The target is the TnpV protein from Bacillota.

Target sequence: MSKIDVSYTEIDGVNIPNIQISNNSEDDRPLGKYGRMAMEYLKEQNPQRYMILKMDGTLMATMHWVQEKAVEKIEHITQQMLKSDPMPNTEDIMEKTRHMNSLRSAAEEIVLNELIYKVR

Starting nanobody (VHH), numbered sequentially along the chain: QLQLVESGGGLVQPGGSLRLSCEASGFTVSSYIMYWYRQAPGKQRELVAFITGRGITYYADSVKGRFTISRDNAKNTVYLQMNSLRPEDTAIYYCVTVRFGGSGRIRYWGKGTPVTVSS

Predicted structure:
Amino acid sequence: MSKIDVSYTEIDGVNIPNIQISNNSEDDRPLGKYGRMAMEYLKEQNPQRYMILKMDGTLMATMHWVQEKAVEKIEHITQQMLKSDPMPNTEDIMEKTRHMNSLRSAAEEIVLNELIYKVR
Amino acid sequence: QLQLVESGGGLVQPGGSLRLSCEASGFTVSSYIMYWYRQAPGKQRELVAFITGRGITYYADSVKGRFTISRDNAKNTVYLQMNSLRPEDTAIYYCVTVRFGGSGRIRYWGKGTPVTVSS
Repeated sequence: MSKIDVSYTEIDGVNIPNIQISNNSEDDRPLGKYGRMAMEYLKEQNPQRYMILKMDGTLMATMHWVQEKAVEKIEHITQQMLKSDPMPNTEDIMEKTRHMNSLRSAAEEIVLNELIYKVR
Repeated sequence: QLQLVESGGGLVQPGGSLRLSCEASGFTVSSYIMYWYRQAPGKQRELVAFITGRGITYYADSVKGRFTISRDNAKNTVYLQMNSLRPEDTAIYYCVTVRFGGSGRIRYWGKGTPVTVSS
């Protein structure tokens, strides 16, 4: 175990480290788009639960989990839609890109409805 | 100029049926995914159904089996057939499409058509 060398301030006979809290709290890490949407929805629709998660320190971990599951589910649904609505047979890379963006957008709308905009 | 105009809303008794229409101009409906959304008073807008350019459909669980989305390419029009209507289906219904540009995704909304399901 390595020693941590930090500066100290003495208060009332006790050395208190000058805390650069790199808090491993989820507040330090940027939340992704879907995590932010889910947090805003929770705050609006169930403010009591929002406060419970905030007070017990699990809010940001929960919102990051929602972000990760949203991304995972969007990719899964997009790939399932590609089976039913295959890539167009073209050399036009912009047409291929528009097709993929359209399917991903539809998958996103499903995930918003089924995962993000749910009140518990 | 891109326009979406919904029609066919109205007052209907529970168990009744309505057919909504969305006439598009400024683009071809078969080239884009076309969506129906609804917004009940005091609630967020929610996805109801969509149809892809190749005719693949999706329905929200709350309407599955009762609503059918379809398209008439010759009239550049998308339909939502709503059967077995319930009071919970009361909302303003919006036709929507999504375009992609250099700045990302842009949603285009119609003005909406109100549907009331009530005795």

All structures and binding outcomes described here are computed predictions, not measurements.

## Trial 1: I56->T

In the binder's CDR2, I56 rests against target S84. With threonine in its place, predicted affinity rises sharply, and this variant becomes the template, the design on which further mutations are made. T56 keeps the S84 contact and adds a hydrogen bond to target D85, against which binder T52 now also packs. A small side chain with a hydroxyl probably suits this acidic loop residue better than pure hydrocarbon.

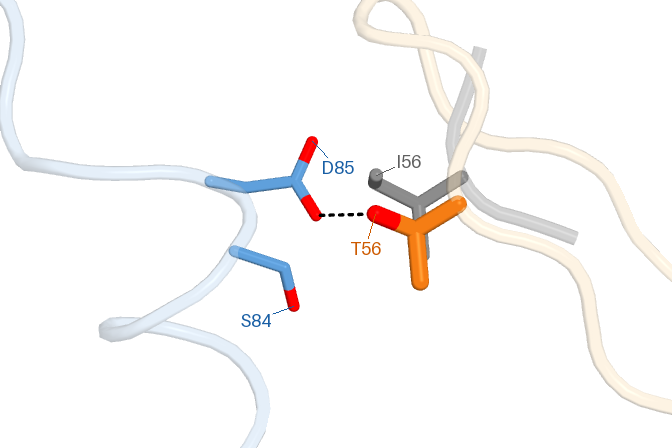
I56->T beside target S84 and D85, with the old side chain gray, the new one orange and target residues blue. Here and below, any dashes link polar atoms that lie close in one sampled model; the discussion ignores those that don't recur across predictions.

## Trial 2: I33->H

I33, in CDR1, lies against target S102. Histidine makes predicted affinity fall steeply, so isoleucine stays. The variant cannot be placed reliably on the target, leaving its contacts unknown. A polar ring may simply fit poorly against this helix.

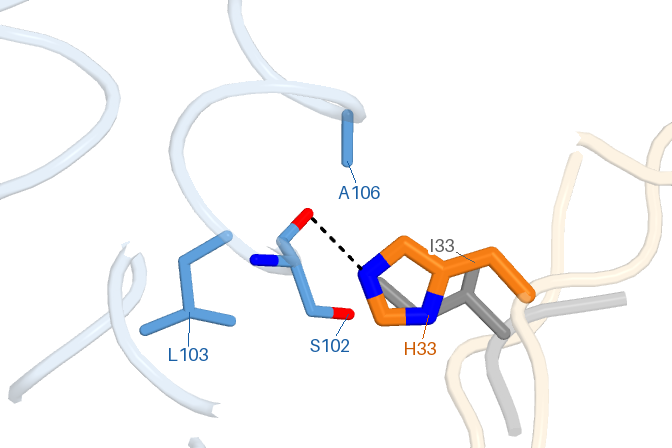
I33->H with target S102, L103 and A106.

## Trial 3: Y35->W

Nearby in CDR1, Y35 touches target A106 and E109. Predicted affinity falls with tryptophan, and the template is unchanged. The larger ring meets the same residues, so the contacts do not explain the loss.

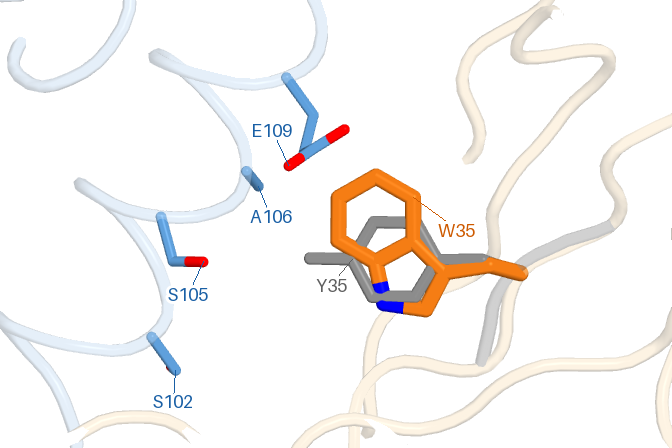
Y35->W near target S102, S105, A106 and E109.

## Trial 4: T56->H

Histidine replaces the threonine that touches target S84 and hydrogen-bonds to D85. Predicted affinity falls, and T56 is retained. H56 still reaches S84 but loses the bond to D85, suggesting that a polar group helps here only when suitably positioned.

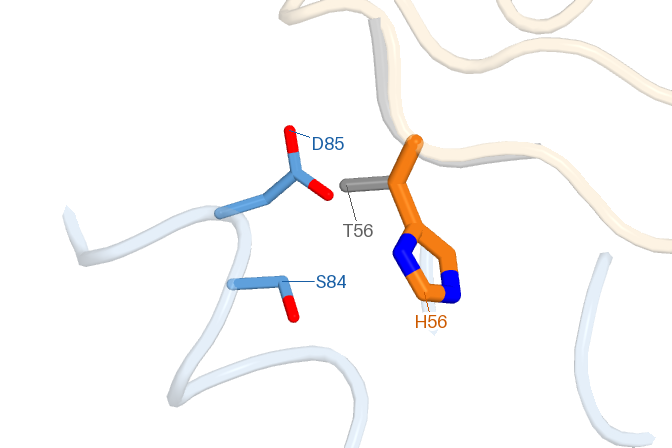
T56->H beside target S84 and D85.

## Trial 5: Y35->F

This mutation removes the hydroxyl from Y35, which sits against target A106 and E109. The result is a large fall in predicted affinity, so tyrosine stays. F35 keeps those contacts, while binder I33 gains target A106 and binder Q44 loses target Y117. These shifts offer no clear explanation, though a wholly nonpolar ring may be a poor neighbor for charged E109.

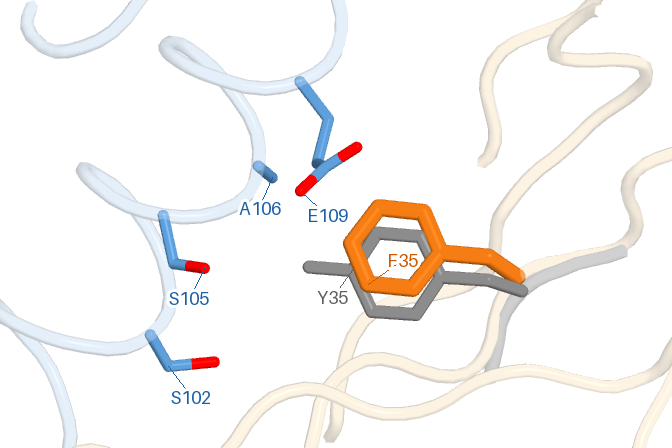
Y35->F near target S102, S105, A106 and E109.

## Trial 6: G101->S

The binder's G101, in CDR3, has no lasting contact with the target. Predicted affinity rises with serine, which joins the template. S101 has no stable partner on the target either, so contacts cannot account for the gain. Serine is less flexible than glycine and might steady the loop.

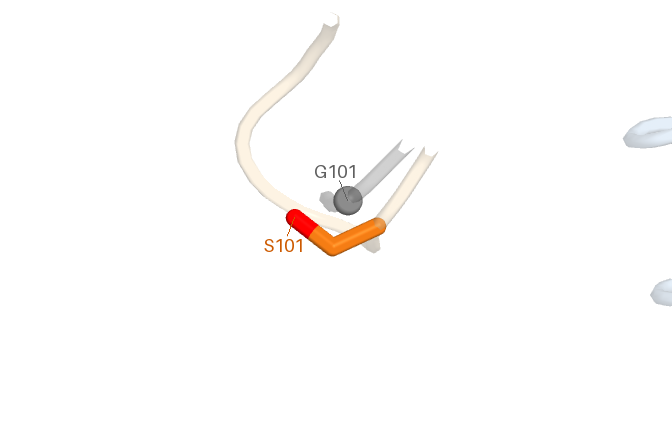
G101->S, with no target residue close enough to be drawn.

## Trial 7: T56->I

Isoleucine returns in place of T56, which touches target S84 and hydrogen-bonds to D85. Predicted affinity falls sharply, and the template keeps threonine. I56 holds on to S84, but the hydrogen bond disappears, as does the packing of binder T52 against D85. This mirrors trial 1 and again points to D85 as the important partner.

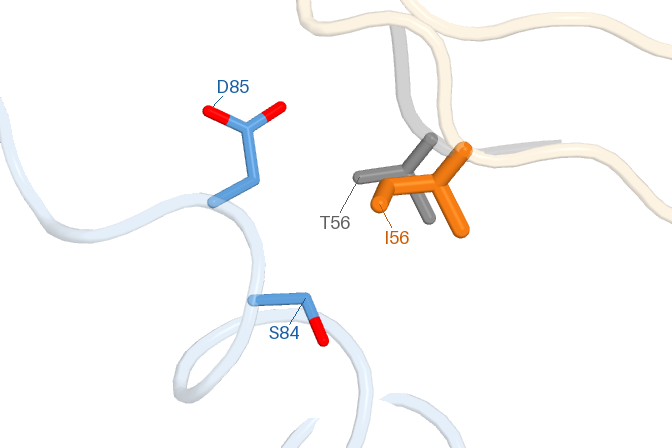
T56->I beside target S84 and D85.

## Trial 8: Y35->R

Arginine replaces the tyrosine lying against target A106 and E109. Predicted affinity rises, and R35 is carried forward. It trades the ring's packing for a salt bridge with E109, while binder L47 loses touch with target N113. Pairing a positive charge with this glutamate appears to be worth more than the lost packing.

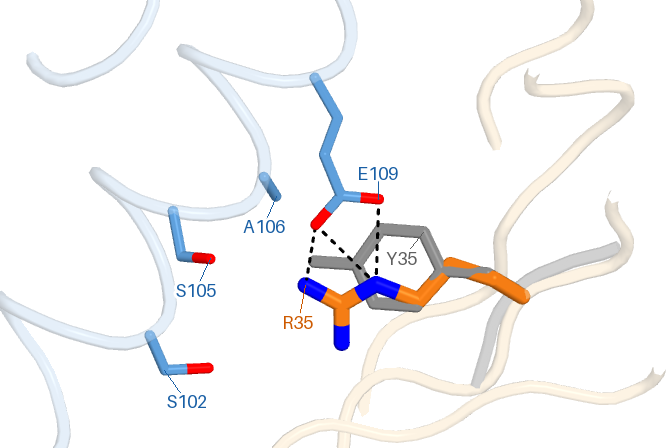
Y35->R near target S102, S105, A106 and E109.

## Trial 9: R54->F

In the current template, R54 of CDR2 leans on target D85. Phenylalanine leaves predicted affinity about level and is not adopted. F54 touches target D85 and P86, and binder T56 gains a hydrogen bond to target S84. The position seems not to require a charge, perhaps because the new contacts compensate.

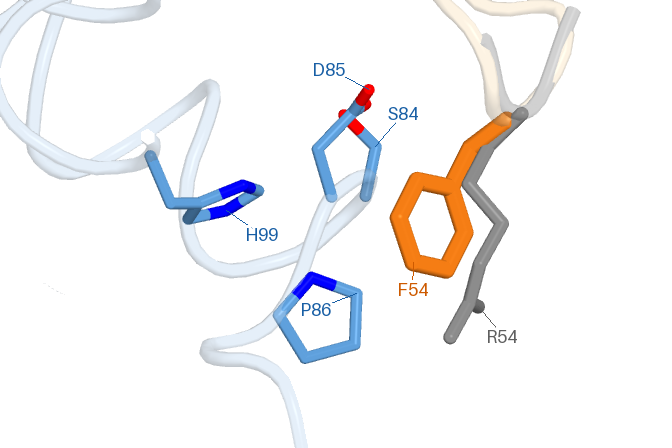
R54->F with target S84, D85, P86 and H99.

## Trial 10: T56->I

With R35 now present, isoleucine again replaces the threonine that contacts target S84 and bonds to D85. Predicted affinity falls, so T56 remains. I56 touches only S84, and binder T52 loses both its hydrogen bond and its packing with D85. Binder R54 gains a salt bridge to that aspartate, apparently too little to make up for the threonines' bonds.

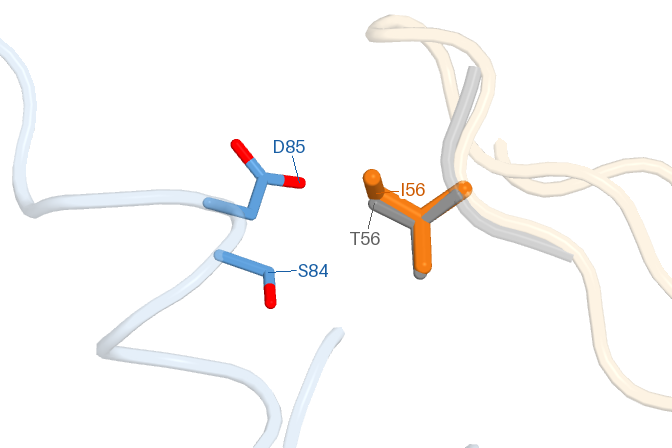
T56->I with target S84 and D85.

## Trial 11: F100->Q

F100, in CDR3, lies across target N101, S102 and S105. When it becomes glutamine, predicted affinity falls, and the mutation is dropped. Q100 touches target R98 instead. Although binder L47 and R105 gain some packing, a flexible amide probably cannot replace a broad ring on this helix.

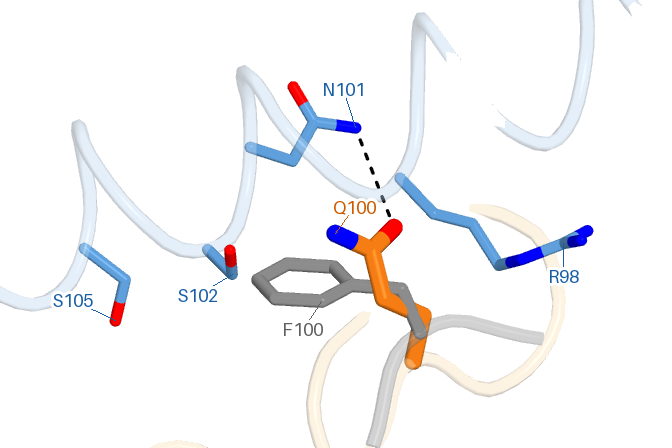
F100->Q near target R98, N101, S102 and S105.

## Trial 12: F100->Y

Here a hydroxyl is added to the ring that covers target N101, S102 and S105. Predicted affinity falls, leaving F100 in the template. Y100 packs against target R98, N101 and S102, and hydrogen-bonds to S105 and the backbone of N101. The loss is not evident from these contacts; possibly the new bonds fail to repay the cost of stripping water from the hydroxyl.

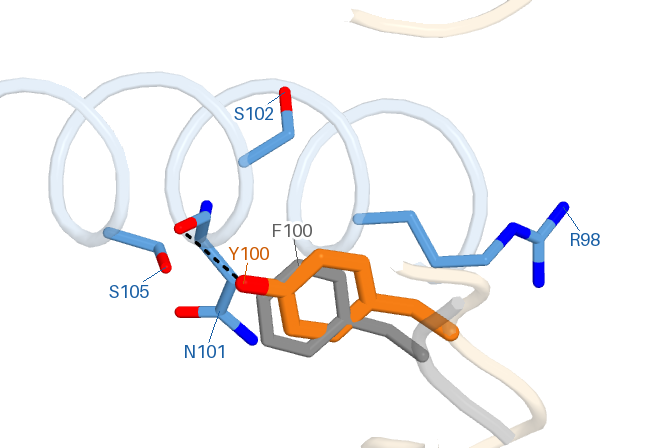
F100->Y near target R98, N101, S102 and S105.

## Trial 13: R35->Q

Neutral glutamine replaces the arginine that forms a salt bridge with target E109. Predicted affinity falls steeply, and R35 stays. Q35 hydrogen-bonds to E109, but the binder shifts on the target. Its framework residue Y37 switches its hydrogen bond from target E109 to N113, and its I33 leaves target S102. A neutral donor seems unable to anchor the binder as the charge does.

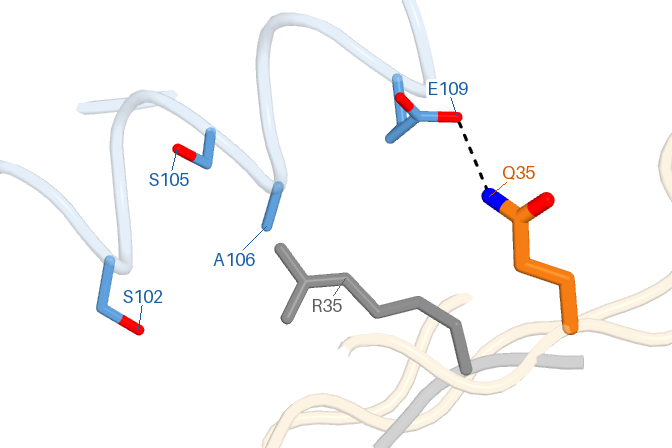
R35->Q with target S102, S105, A106 and E109.

## Trial 14: R105->P

The binder's R105, in CDR3, forms a salt bridge with target E108 and a hydrogen bond with target S105, close to the target's positively charged K33. Proline brings a large fall in predicted affinity and is discarded. P105 makes no persistent target contact. The lost polar interactions are the likely cause, and proline may also distort the loop.

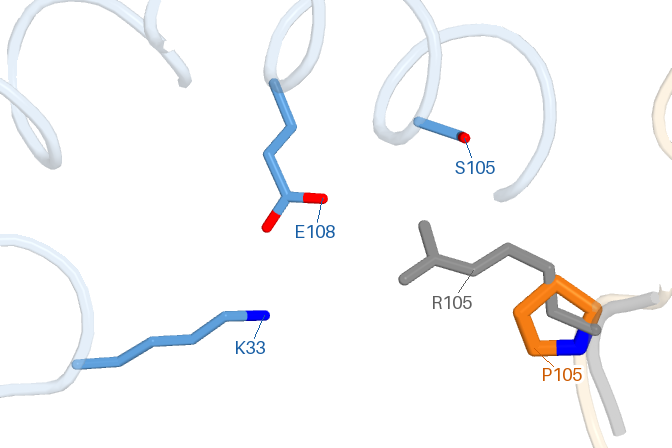
R105->P near target K33, S105 and E108.

## Trial 15: R105->K

Lysine now replaces the same arginine, the partner of target S105 and E108. Predicted affinity is essentially unchanged, and the template keeps R105. K105 makes both the hydrogen bond and the salt bridge, and its charge no longer sits close to target K33. Either long, positive side chain appears to serve.

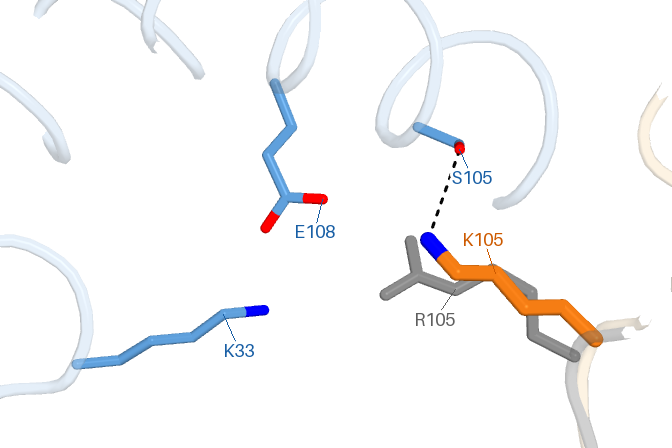
R105->K near target K33, S105 and E108.

## Trial 16: F100->T

Threonine takes the place of the ring spanning target N101, S102 and S105. Predicted affinity falls, so phenylalanine is kept. T100 reaches only N101, while binder R105 adds packing against target S105. The short side chain probably covers too little of the helix.

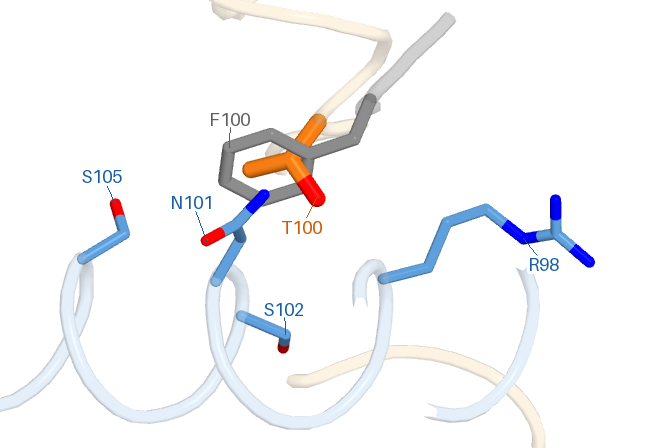
F100->T with target R98, N101, S102 and S105.

## Trial 17: R35->I

R35, the salt-bridge partner of target E109, becomes isoleucine. Predicted affinity falls sharply, and the template is unchanged. I35 merely rests against E109. Binder I33 moves from target S102 to S105 and A106, and binder T52 loses its hydrogen bond to target D85. Hydrocarbon packing seems a poor substitute for pairing the glutamate's charge.

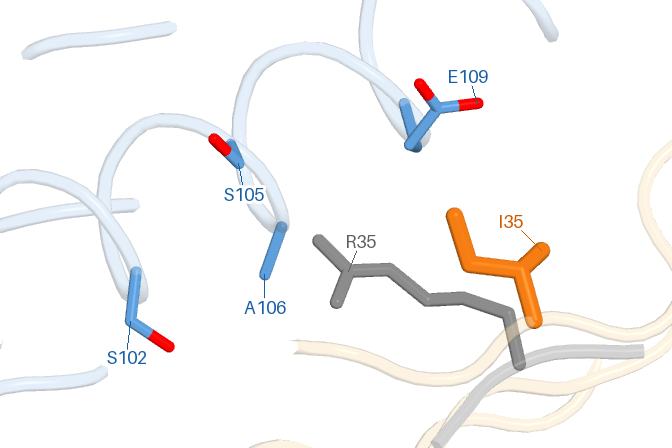
R35->I with target S102, S105, A106 and E109.

## Trial 18: G53->R

G53, in CDR2, only grazes target D85. Predicted affinity holds about steady with arginine, which is not carried forward. R53 brushes target D85, E95 and H99 without forming a salt bridge. Being near acidic residues is apparently not enough for a positive charge to help.

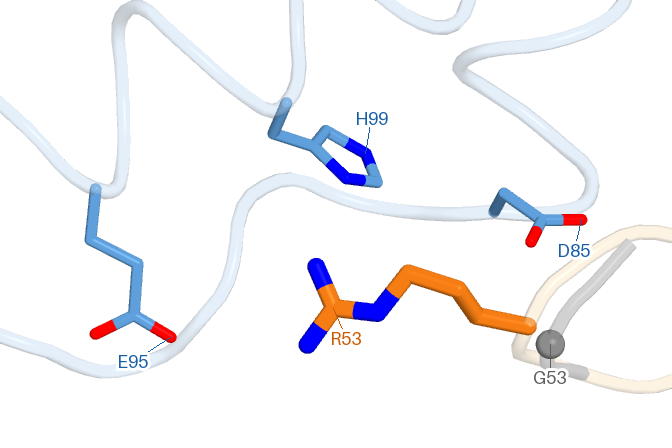
G53->R near target D85, E95 and H99.

## The final design

The best design overall is the template from trial 8, carrying Y35->R, I56->T and G101->S. Its predicted affinity is far above that of the start, and its interface is modelled with confidence.

Final sequence: QLQLVESGGGLVQPGGSLRLSCEASGFTVSSYIMRWYRQAPGKQRELVAFITGRGTTYYADSVKGRFTISRDNAKNTVYLQMNSLRPEDTAIYYCVTVRFSGSGRIRYWGKGTPVTVSS

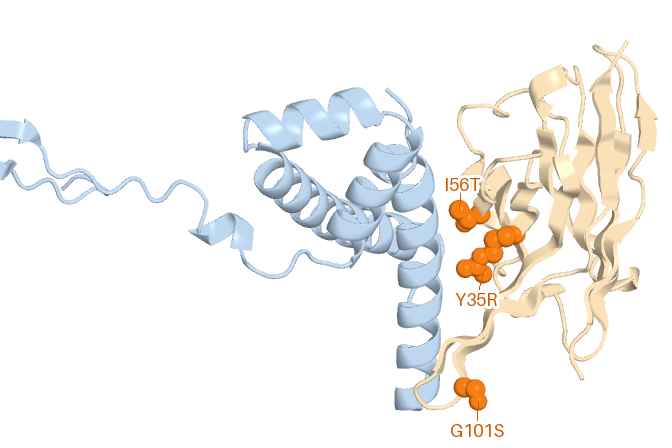
The whole final complex, with the target pale blue, the binder pale orange and the side chains that differ from the start as orange spheres.

## What this target wants

Along the target's helix, the predictions favor positive side chains that reach its glutamates: arginine at binder position 35 for E109, and arginine or lysine at 105 for E108. Beside them they favor nonpolar packing, with binder I33 on target S102 and binder F100 across target N101, S102 and S105. At the target's loop they favor threonine at binder position 56, which joins T52 in hydrogen-bonding to target D85.

Serine is preferred to glycine at binder position 101, while 53 and 54 tolerate the mutations tried. Binder Y37, Q44, L47, F50 and Y58 also line the modelled interface, but their preferences are untested.

The predictions argue against uncharged residues at binder position 35, histidine at 33, isoleucine or histidine at 56, proline at 105, and polar replacements for F100, even one that adds hydrogen bonds.